Side-chain recognition between a nanobody and a clostridial transcriptional regulator

The starting design was a nanobody of 126 residues, set against a transcriptional regulatory protein from Clostridium, possibly a single domain of it. All structures and changes in binding described here were computed, and none was measured in the laboratory. Numbering runs sequentially along each chain and follows no antibody scheme.

Target sequence: MRERIRYMRAIYSLTQKEIGNALGCAKQYITNIEKNRVNATDEKLEEILLITVKLGEAKKHGNFDEIMQELINTRKEIIEKEK

Starting design: QVQLQESGGGLVQAGGSLTLSCAVSGLTFSLRAMGWFRQAPGKEREFVAAIDRDGGVTYYTDSVKGRFTISRDNAKNTVFLQMNSLKPEDTAVYYCAAAEVGEDYLSGYPDDYDYWGQGTQVTVSS

Co-folded model of the target and the binder:
Amino acid sequence: MRERIRYMRAIYSLTQKEIGNALGCAKQYITNIEKNRVNATDEKLEEILLITVKLGEAKKHGNFDEIMQELINTRKEIIEKEK
Amino acid sequence: QVQLQESGGGLVQAGGSLTLSCAVSGLTFSLRAMGWFRQAPGKEREFVAAIDRDGGVTYYTDSVKGRFTISRDNAKNTVFLQMNSLKPEDTAVYYCAAAEVGEDYLSGYPDDYDYWGQGTQVTVSS
């Protein structure tokens, strides 16, 4: 799974920072996962892969900024609701 | 008021097990990474384990890998440390700590944690 995340990120020309922005985490969180420095559940790895593919497809279709903002806004709404 | 309250410490023989708990109030617990640290007499506080806000990622210092397990229950605002195969060198005061909201990087540096418990003593006899 971790190799697949790195491979798909490379294919779509996405940075670790871009993935982190969509997930609400630092670049280093993504780096540590890809380099197997931390334990991650299969569910977490699938979440990261799905976000990677979603952003990658958005780049191909020219709506990356729109999709990124949508992901960020959804996360902010969840955080505000839990406050 | 923010409170992090550790419990579950005590005296245990080498090879034994303990479960530490840390109940958290006054914070948005489910939005924060949590960590466990320990401090032996005459030593600096050292990192033990960390867990991200939904429990999907964990990180351990090398000396506890395979023996200790960090977990959390966001419905109970509680983080846990299961300690198995305890050794005398695990003897320390154990602290739970909460990271800042939005800091999902699992850090081993104490300065990256904003809130700290009072600590619970774990003593492992040979």

The binder made most of its contacts through CDR2. Its Gly56 and Thr58 paired backbone to backbone with Thr41 and Asn39 in a target loop, while Val57 rested on the target's Tyr29, Val38 and Ala40, and Tyr59 on Val38. The binder's Asp52, Arg53 and Asp54 reached the target's Tyr29, Leu23 and Lys44, respectively. In CDR1, Ser30 hydrogen-bonded to Glu82 and Leu31 leaned on Ile79, both in the target's last helix. In CDR3, Asp104 and Tyr105 lay against the target's Cys25 and Gln28. Each trial altered the binder and was compared with the incumbent, the best design up to that point.

Trial 1. The substitution p.Asp54Glu lengthened a CDR2 residue that formed a salt bridge with target Lys44, close to the like-charged Glu47. The prediction was reduced binding, and the variant could not be placed with confidence. Since the charge was unchanged, reach probably mattered: an extra methylene may have carried the carboxylate past the lysine or toward Glu47.

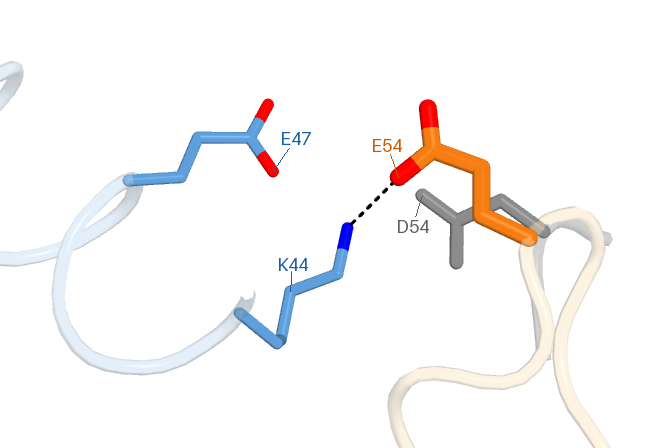
The site of p.Asp54Glu with target Lys44 and Glu47; in close-ups the old side chain is gray, the new one orange and the target's residues blue. Only one of the repeated predictions is pictured each time, with dashes for its possible hydrogen bonds; the text counts only contacts that most of the models share.

Trial 2. In CDR2, p.Thr58Tyr replaced a residue joined to target Asn39 by backbone pairing and a further hydrogen bond. Predicted binding held about steady, and the incumbent stayed. Tyrosine kept the backbone pairing and traded the other bond for packing against Asn39, suggesting that the main chain mattered most here.

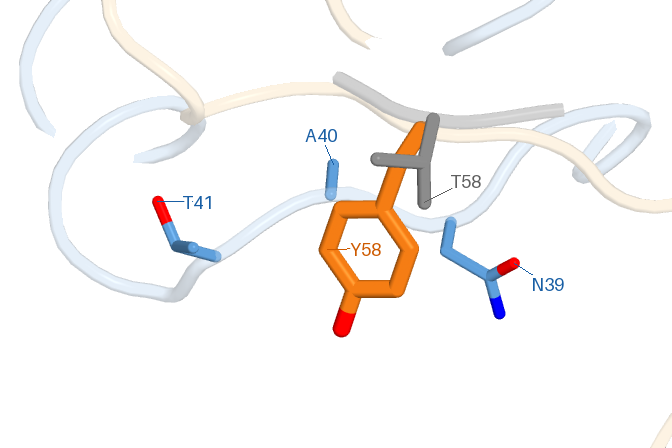
The site of p.Thr58Tyr with target Asn39, Ala40 and Thr41.

Trial 3. The substitution p.Tyr105Arg exchanged a CDR3 ring lying on target Gln28 for a flexible cation. With it in place, the binder was predicted to outbind the incumbent, and it was carried forward. The arginine only grazed target Ala26, but binder Glu103 now packed on that residue and Asp104 paired with its backbone, while Leu31 reached target Glu82. The benefit may have come from letting the neighboring residues settle closer.

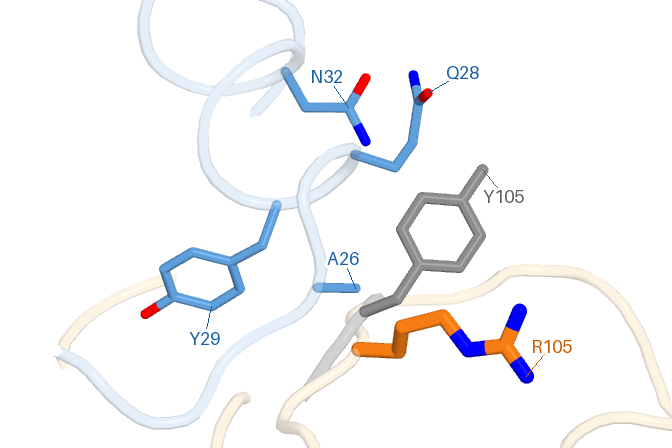
The site of p.Tyr105Arg with target Ala26, Gln28, Tyr29 and Asn32.

Trial 4. The substitution p.Arg53Ser shortened a CDR2 side chain that hydrogen-bonded to the backbone of target Leu23 and Gly24. The modelled interface weakened, and no reliable pose emerged. Arginine is well suited to donating bonds to carbonyls exposed at the end of a helix, and serine was presumably too short to do so.

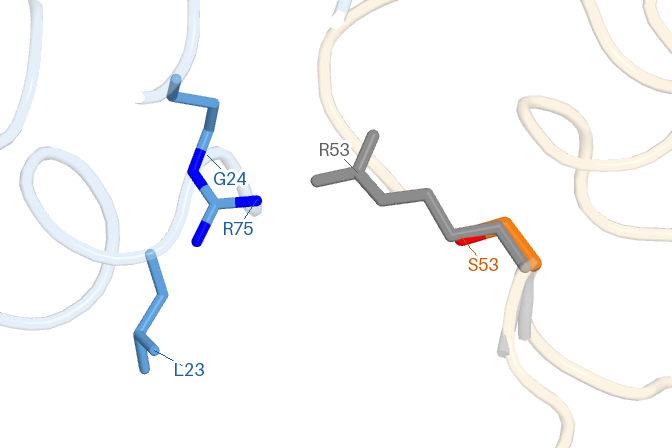
The site of p.Arg53Ser with target Leu23, Gly24 and Arg75.

Trial 5. Here p.Ala33Ser accompanied p.Asp104Asn. Binder Ala33, in CDR1, had no stable contact; Asp104 paired with the backbone of target Gly24 and Ala26 and packed on Cys25 and Tyr29. The variant was predicted to grip better and became the incumbent. Contacts at both positions were unchanged and so did not explain the gain. A neutral amide may be easier to bury than a carboxylate, but neither substitution was tested alone.

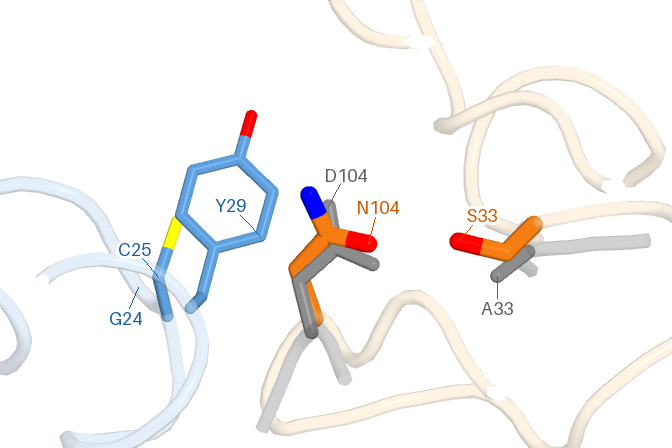
The sites of p.Asp104Asn and p.Ala33Ser with target Gly24, Cys25 and Tyr29.

Trial 6. The pair p.Leu31Gly and p.Gly55Ser altered a CDR1 leucine packed on target Glu82 and a CDR2 glycine that brushed Thr41. The computed verdict was poorer binding. Gly31 scarcely reached Glu82, Ser55 still only brushed Thr41, and binder Val57 came away from target Lys44. Lost nonpolar surface in CDR1 or a less pliable CDR2 turn could have been responsible.

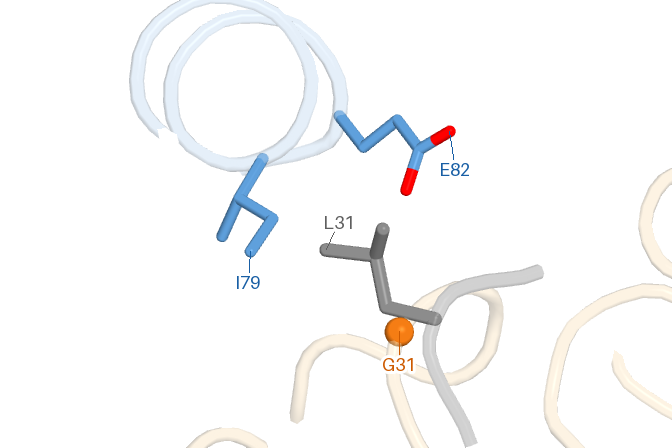
The site of p.Leu31Gly with target Ile79 and Glu82.

Trial 7. The substitutions p.Arg53Trp and p.Glu103Arg came together. Arg53 bonded to the backbone of target Leu23, near the like-charged Arg75, and Glu103 lay on target Cys25 and Ala26. Predicted binding was far lower, with no trustworthy pose. Tryptophan, like serine earlier, probably could not reproduce the arginine's bonding, although the charge reversal at binder position 103 may have contributed.

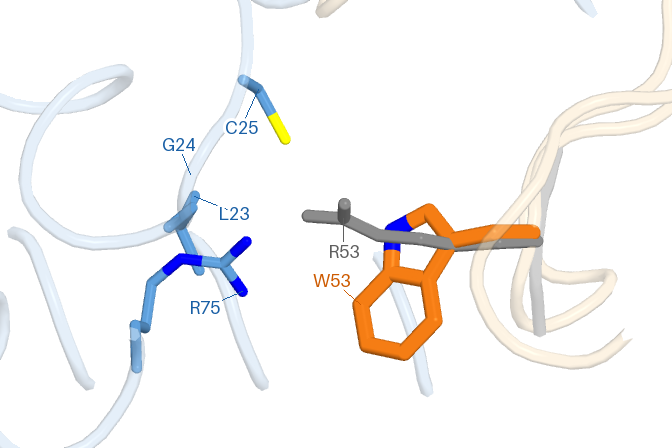
The p.Arg53Trp substitution overlaid on the incumbent's pose, with target Leu23, Gly24, Cys25 and Arg75.

Trial 8. Aromatic rings entered through p.Gly55Tyr and p.Arg105Phe, where the glycine had skimmed target Thr41 and the arginine had packed on Ala26. The variant was predicted to fall far short of the incumbent, and its placement was uncertain. Phenylalanine restored a ring where tyrosine had already proved less favorable than arginine, while Tyr55 may have strained the CDR2 turn. Their shares could not be separated.

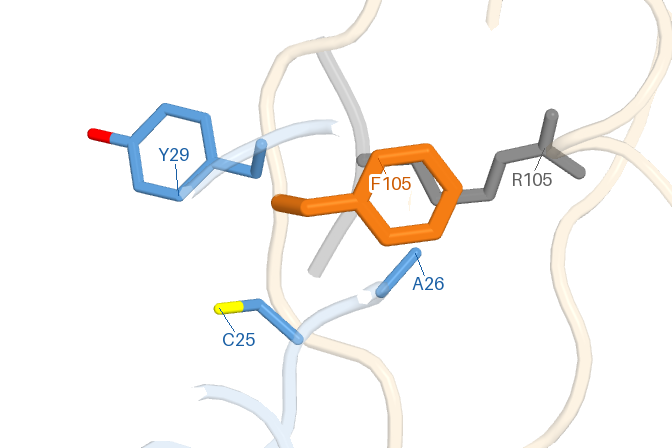
The site of p.Arg105Phe with target Cys25, Ala26 and Tyr29.

Trial 9. The substitution p.Tyr109Thr removed a CDR3 ring that had no lasting contact with the target. In the model, the interface was about as strong as before, and the incumbent was retained. Threonine made no steady contact either, consistent with a position outside the binding surface.

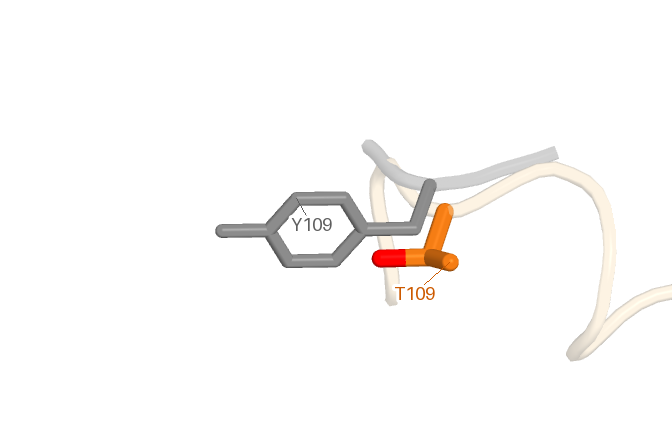
The site of p.Tyr109Thr, with no target residue near enough to be drawn.

Trial 10. Next, p.Val57Thr was combined with p.Gly102Pro. Val57 packed on target Tyr29, Val38 and Lys44, whereas Gly102, in CDR3, just touched Gly24. The predicted grip was much worse, and no dependable pose was found. Threonine has valine's shape but would bring a hydroxyl into a largely nonpolar patch, and proline restricts a backbone that glycine leaves free. Either might have disturbed the fit.

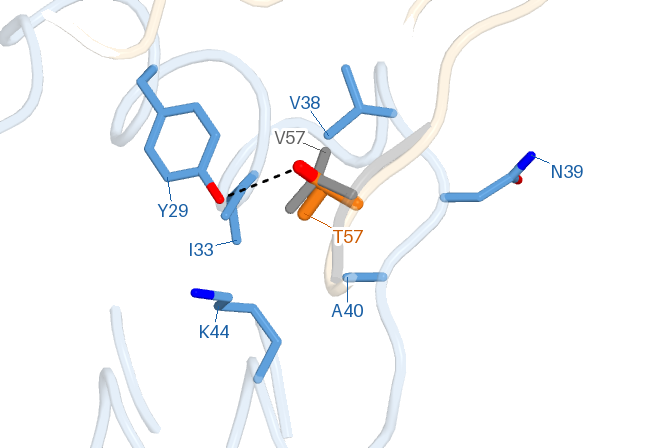
The site of p.Val57Thr with target Tyr29, Ile33, Val38, Asn39, Ala40 and Lys44.

Trial 11. The substitution p.Val101Pro changed a CDR3 residue with no regular target contact. The prediction was diminished binding. Proline also stayed clear of the target, and binder Glu103 even gained a hydrogen bond to the backbone of target Ala26. The contacts did not account for the loss, which may have reflected a constraint on the loop's shape.

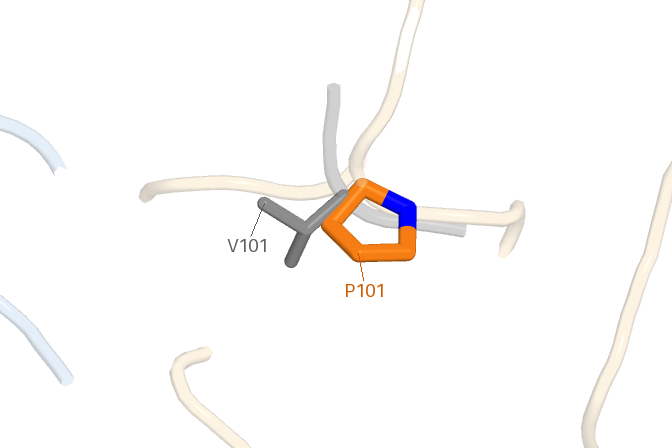
The site of p.Val101Pro, with no target residue near enough to be drawn.

Trial 12. The pair p.Leu31Ala and p.Glu103Thr shortened side chains resting on target Glu82 and on Cys25 and Ala26, respectively. Computed binding was lower. Ala31 lost steady contact, Thr103 kept only Ala26, and binder Asn104 lost its backbone bond to that same target residue. Both smaller residues covered less of the target, and either could have caused the decline.

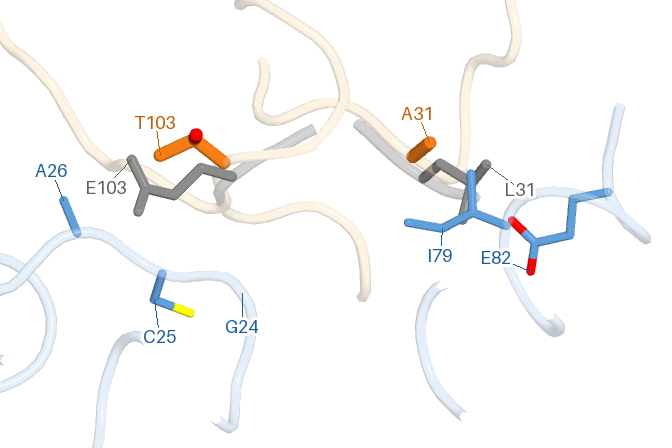
The sites of p.Glu103Thr and p.Leu31Ala with target Gly24, Cys25, Ala26, Ile79 and Glu82.

Trial 13. The substitution p.Asp52Leu replaced the CDR2 carboxylate that hydrogen-bonded to target Tyr29. The variant was predicted to underperform the incumbent by a wide margin, and it could not be confidently positioned. Leucine is similar in size but cannot accept a hydrogen bond, so the tyrosine hydroxyl was probably left without its partner.

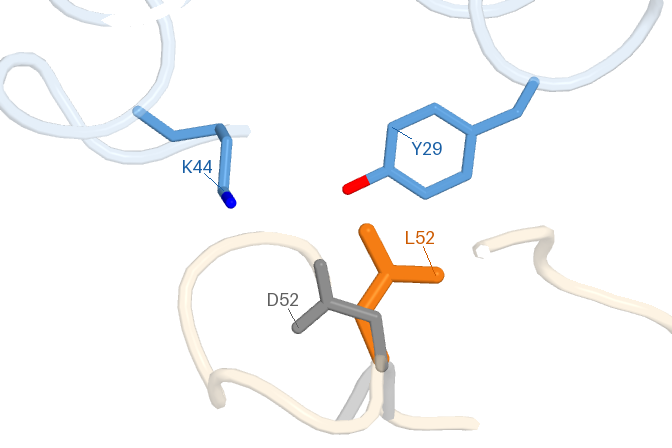
The p.Asp52Leu substitution overlaid on the incumbent's pose, with target Tyr29 and Lys44.

Trial 14. The substitution p.Leu106Tyr enlarged a CDR3 residue in faint contact with target Tyr29 and Val38. The modelled interface was weaker. The new ring packed on both and hydrogen-bonded to target Asn32, while binder Val57 gained target Ile33 and Asn104 bonded to Tyr29. However, binder Arg53, Val57 and Asn104 lost their hold on target Leu23, Lys44 and Cys25, respectively. The ring seemed to shift the binder, though the contacts alone did not show why this was unfavorable.

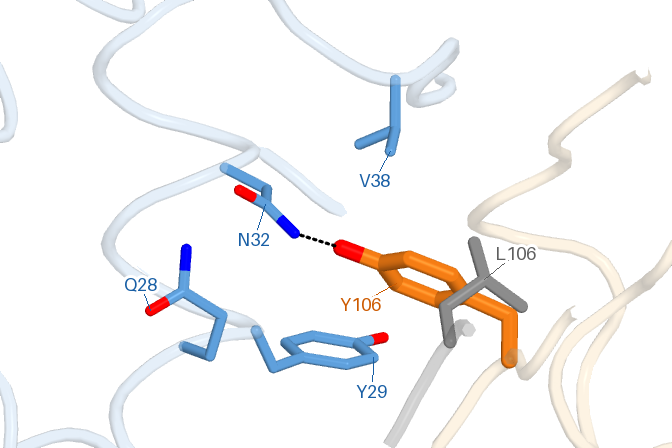
The site of p.Leu106Tyr with target Gln28, Tyr29, Asn32 and Val38.

Trial 15. In CDR2, p.Asp52Tyr and p.Gly56Leu replaced the partner of target Tyr29 and the glycine paired with the backbone of Thr41. The predicted grip was far poorer, with no credible pose. Removing the carboxylate had already been costly in trial 13 and may have sufficed, though leucine could also have crowded the backbone pairing.

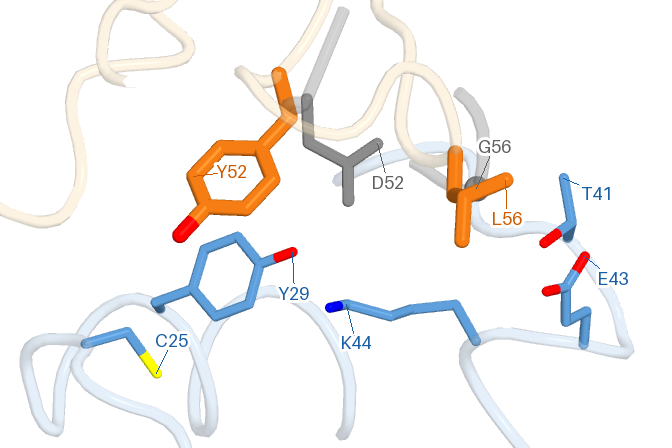
The sites of p.Gly56Leu and p.Asp52Tyr with target Cys25, Tyr29, Thr41, Glu43 and Lys44.

Trial 16. In CDR3, p.Ala99Leu and p.Leu106Ile changed an alanine without steady contact and the leucine that grazed target Tyr29 and Val38. The prediction was greatly enhanced binding, and the variant became the incumbent. Neither new residue touched the target consistently. Instead, binder Asp52 packed on target Tyr29, Val57 moved from Lys44 to Ile33, and Glu103 paired with the backbone of Ala26, while the bonds from binder Arg53 to Leu23 and from Asn104 to Gly24 lapsed. The pair probably acted by reshaping CDR3, and neither could be credited alone.

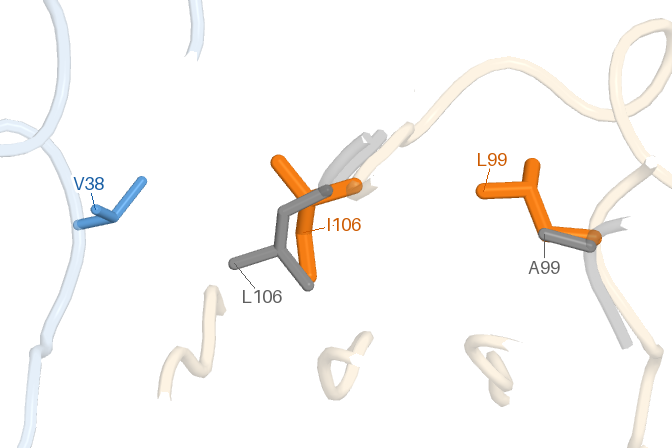
The sites of p.Leu106Ile and p.Ala99Leu with target Val38.

Trial 17. The substitution p.Ser30Lys accompanied p.Arg105Gly. Ser30 hydrogen-bonded to target Glu82, and Arg105 now lay on target Cys25 and Tyr29, near the like-charged Lys44. Predicted binding was much lower. Lys30 packed on Glu82 and formed a salt bridge with it, but Gly105 hardly reached Tyr29. Binder Asp52 lost its packing on Tyr29 and Glu103 its backbone bond to Ala26, although Asn104 regained its bond to Gly24. Lost central packing plausibly outweighed a peripheral ion pair, but the two substitutions were not separated.

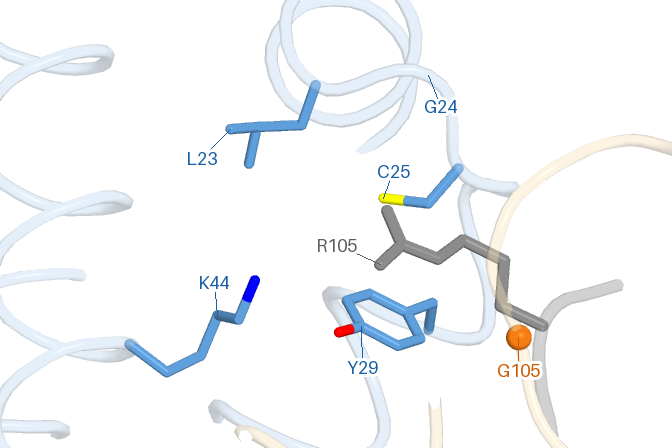
The site of p.Arg105Gly with target Leu23, Gly24, Cys25, Tyr29 and Lys44.

Trial 18. The pair p.Asp54Tyr and p.Val57Leu altered the salt-bridge partner of target Lys44 and the valine seated on Tyr29, Ile33 and Val38. The variant was predicted to trail far behind the incumbent, and its pose was unresolved. Tyrosine could not maintain the ion pair at a site where even glutamate had fared poorly, and leucine may have fitted the valine's niche badly.

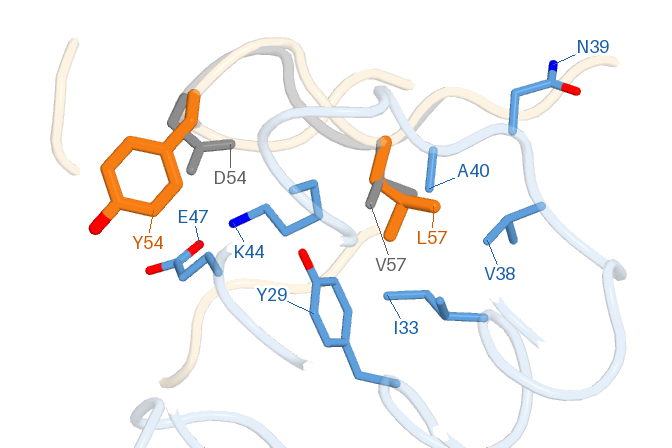
The p.Val57Leu and p.Asp54Tyr substitutions overlaid on the incumbent's pose, with target Tyr29, Ile33, Val38, Lys44 and Glu47.

Trial 19. Here p.Leu31Ala was paired with p.Val57Ile. Leu31 now packed on target Ile79 and Glu82, and Val57 on Tyr29, Ile33 and Val38. The modelled interface weakened greatly. Ala31 lost its contacts, whereas Ile57 kept the valine's and added Ala40. Binder Asn104 gained contacts with target Gly24 and Cys25, but Glu103 lost its backbone bond to Ala26, and Arg105 left Cys25 and Tyr29. The missing CDR1 support, the extra bulk in CDR2 or both may have displaced CDR3.

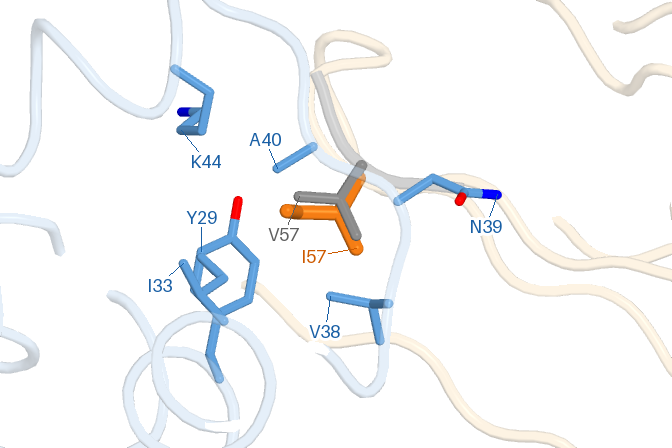
The site of p.Val57Ile with target Tyr29, Ile33, Val38, Asn39, Ala40 and Lys44.

The best design was that of trial 16, carrying p.Ala33Ser, p.Ala99Leu, p.Asp104Asn, p.Tyr105Arg and p.Leu106Ile. It was predicted to bind far better than the starting design, with a moderately confident interface.

Final design: QVQLQESGGGLVQAGGSLTLSCAVSGLTFSLRSMGWFRQAPGKEREFVAAIDRDGGVTYYTDSVKGRFTISRDNAKNTVFLQMNSLKPEDTAVYYCAALEVGENRISGYPDDYDYWGQGTQVTVSS

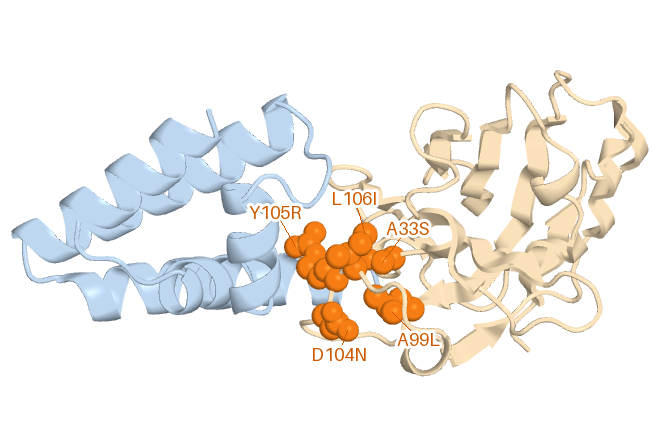
The whole final complex, with the target pale blue, the binder pale orange and the side chains that differ from the start as orange spheres.

Against this target, the predictions favored an intact CDR2: a short carboxylate at binder position 52 for target Tyr29, another at 54 for Lys44, and backbone pairing from 56 and 58 to Thr41 and Asn39. The side chain at 58 could be tyrosine or threonine. Val57, with Tyr59 alongside, covered the target's nonpolar patch of Tyr29, Ile33 and Val38; no design that replaced the valine did as well, although each carried a second substitution. Arginine was preferred at binder position 53, even though its bond was absent from the final model.

In CDR1, the predictions favored keeping Ser30 and a leucine-sized side chain at 31 against target Glu82 and Ile79. In CDR3, they favored Glu103 on target Cys25 and Ala26, and a long, flexible arginine at 105 over Cys25 and Tyr29. The pairs Ser33 with Asn104 and Leu99 with Ile106 were also favored, probably for indirect reasons. They disfavored proline at binder position 101, rings at 105 or 106, and designs that replaced the CDR2 glycines or trimmed Leu31. An added contact was no assurance of better predicted binding when established ones were lost in exchange.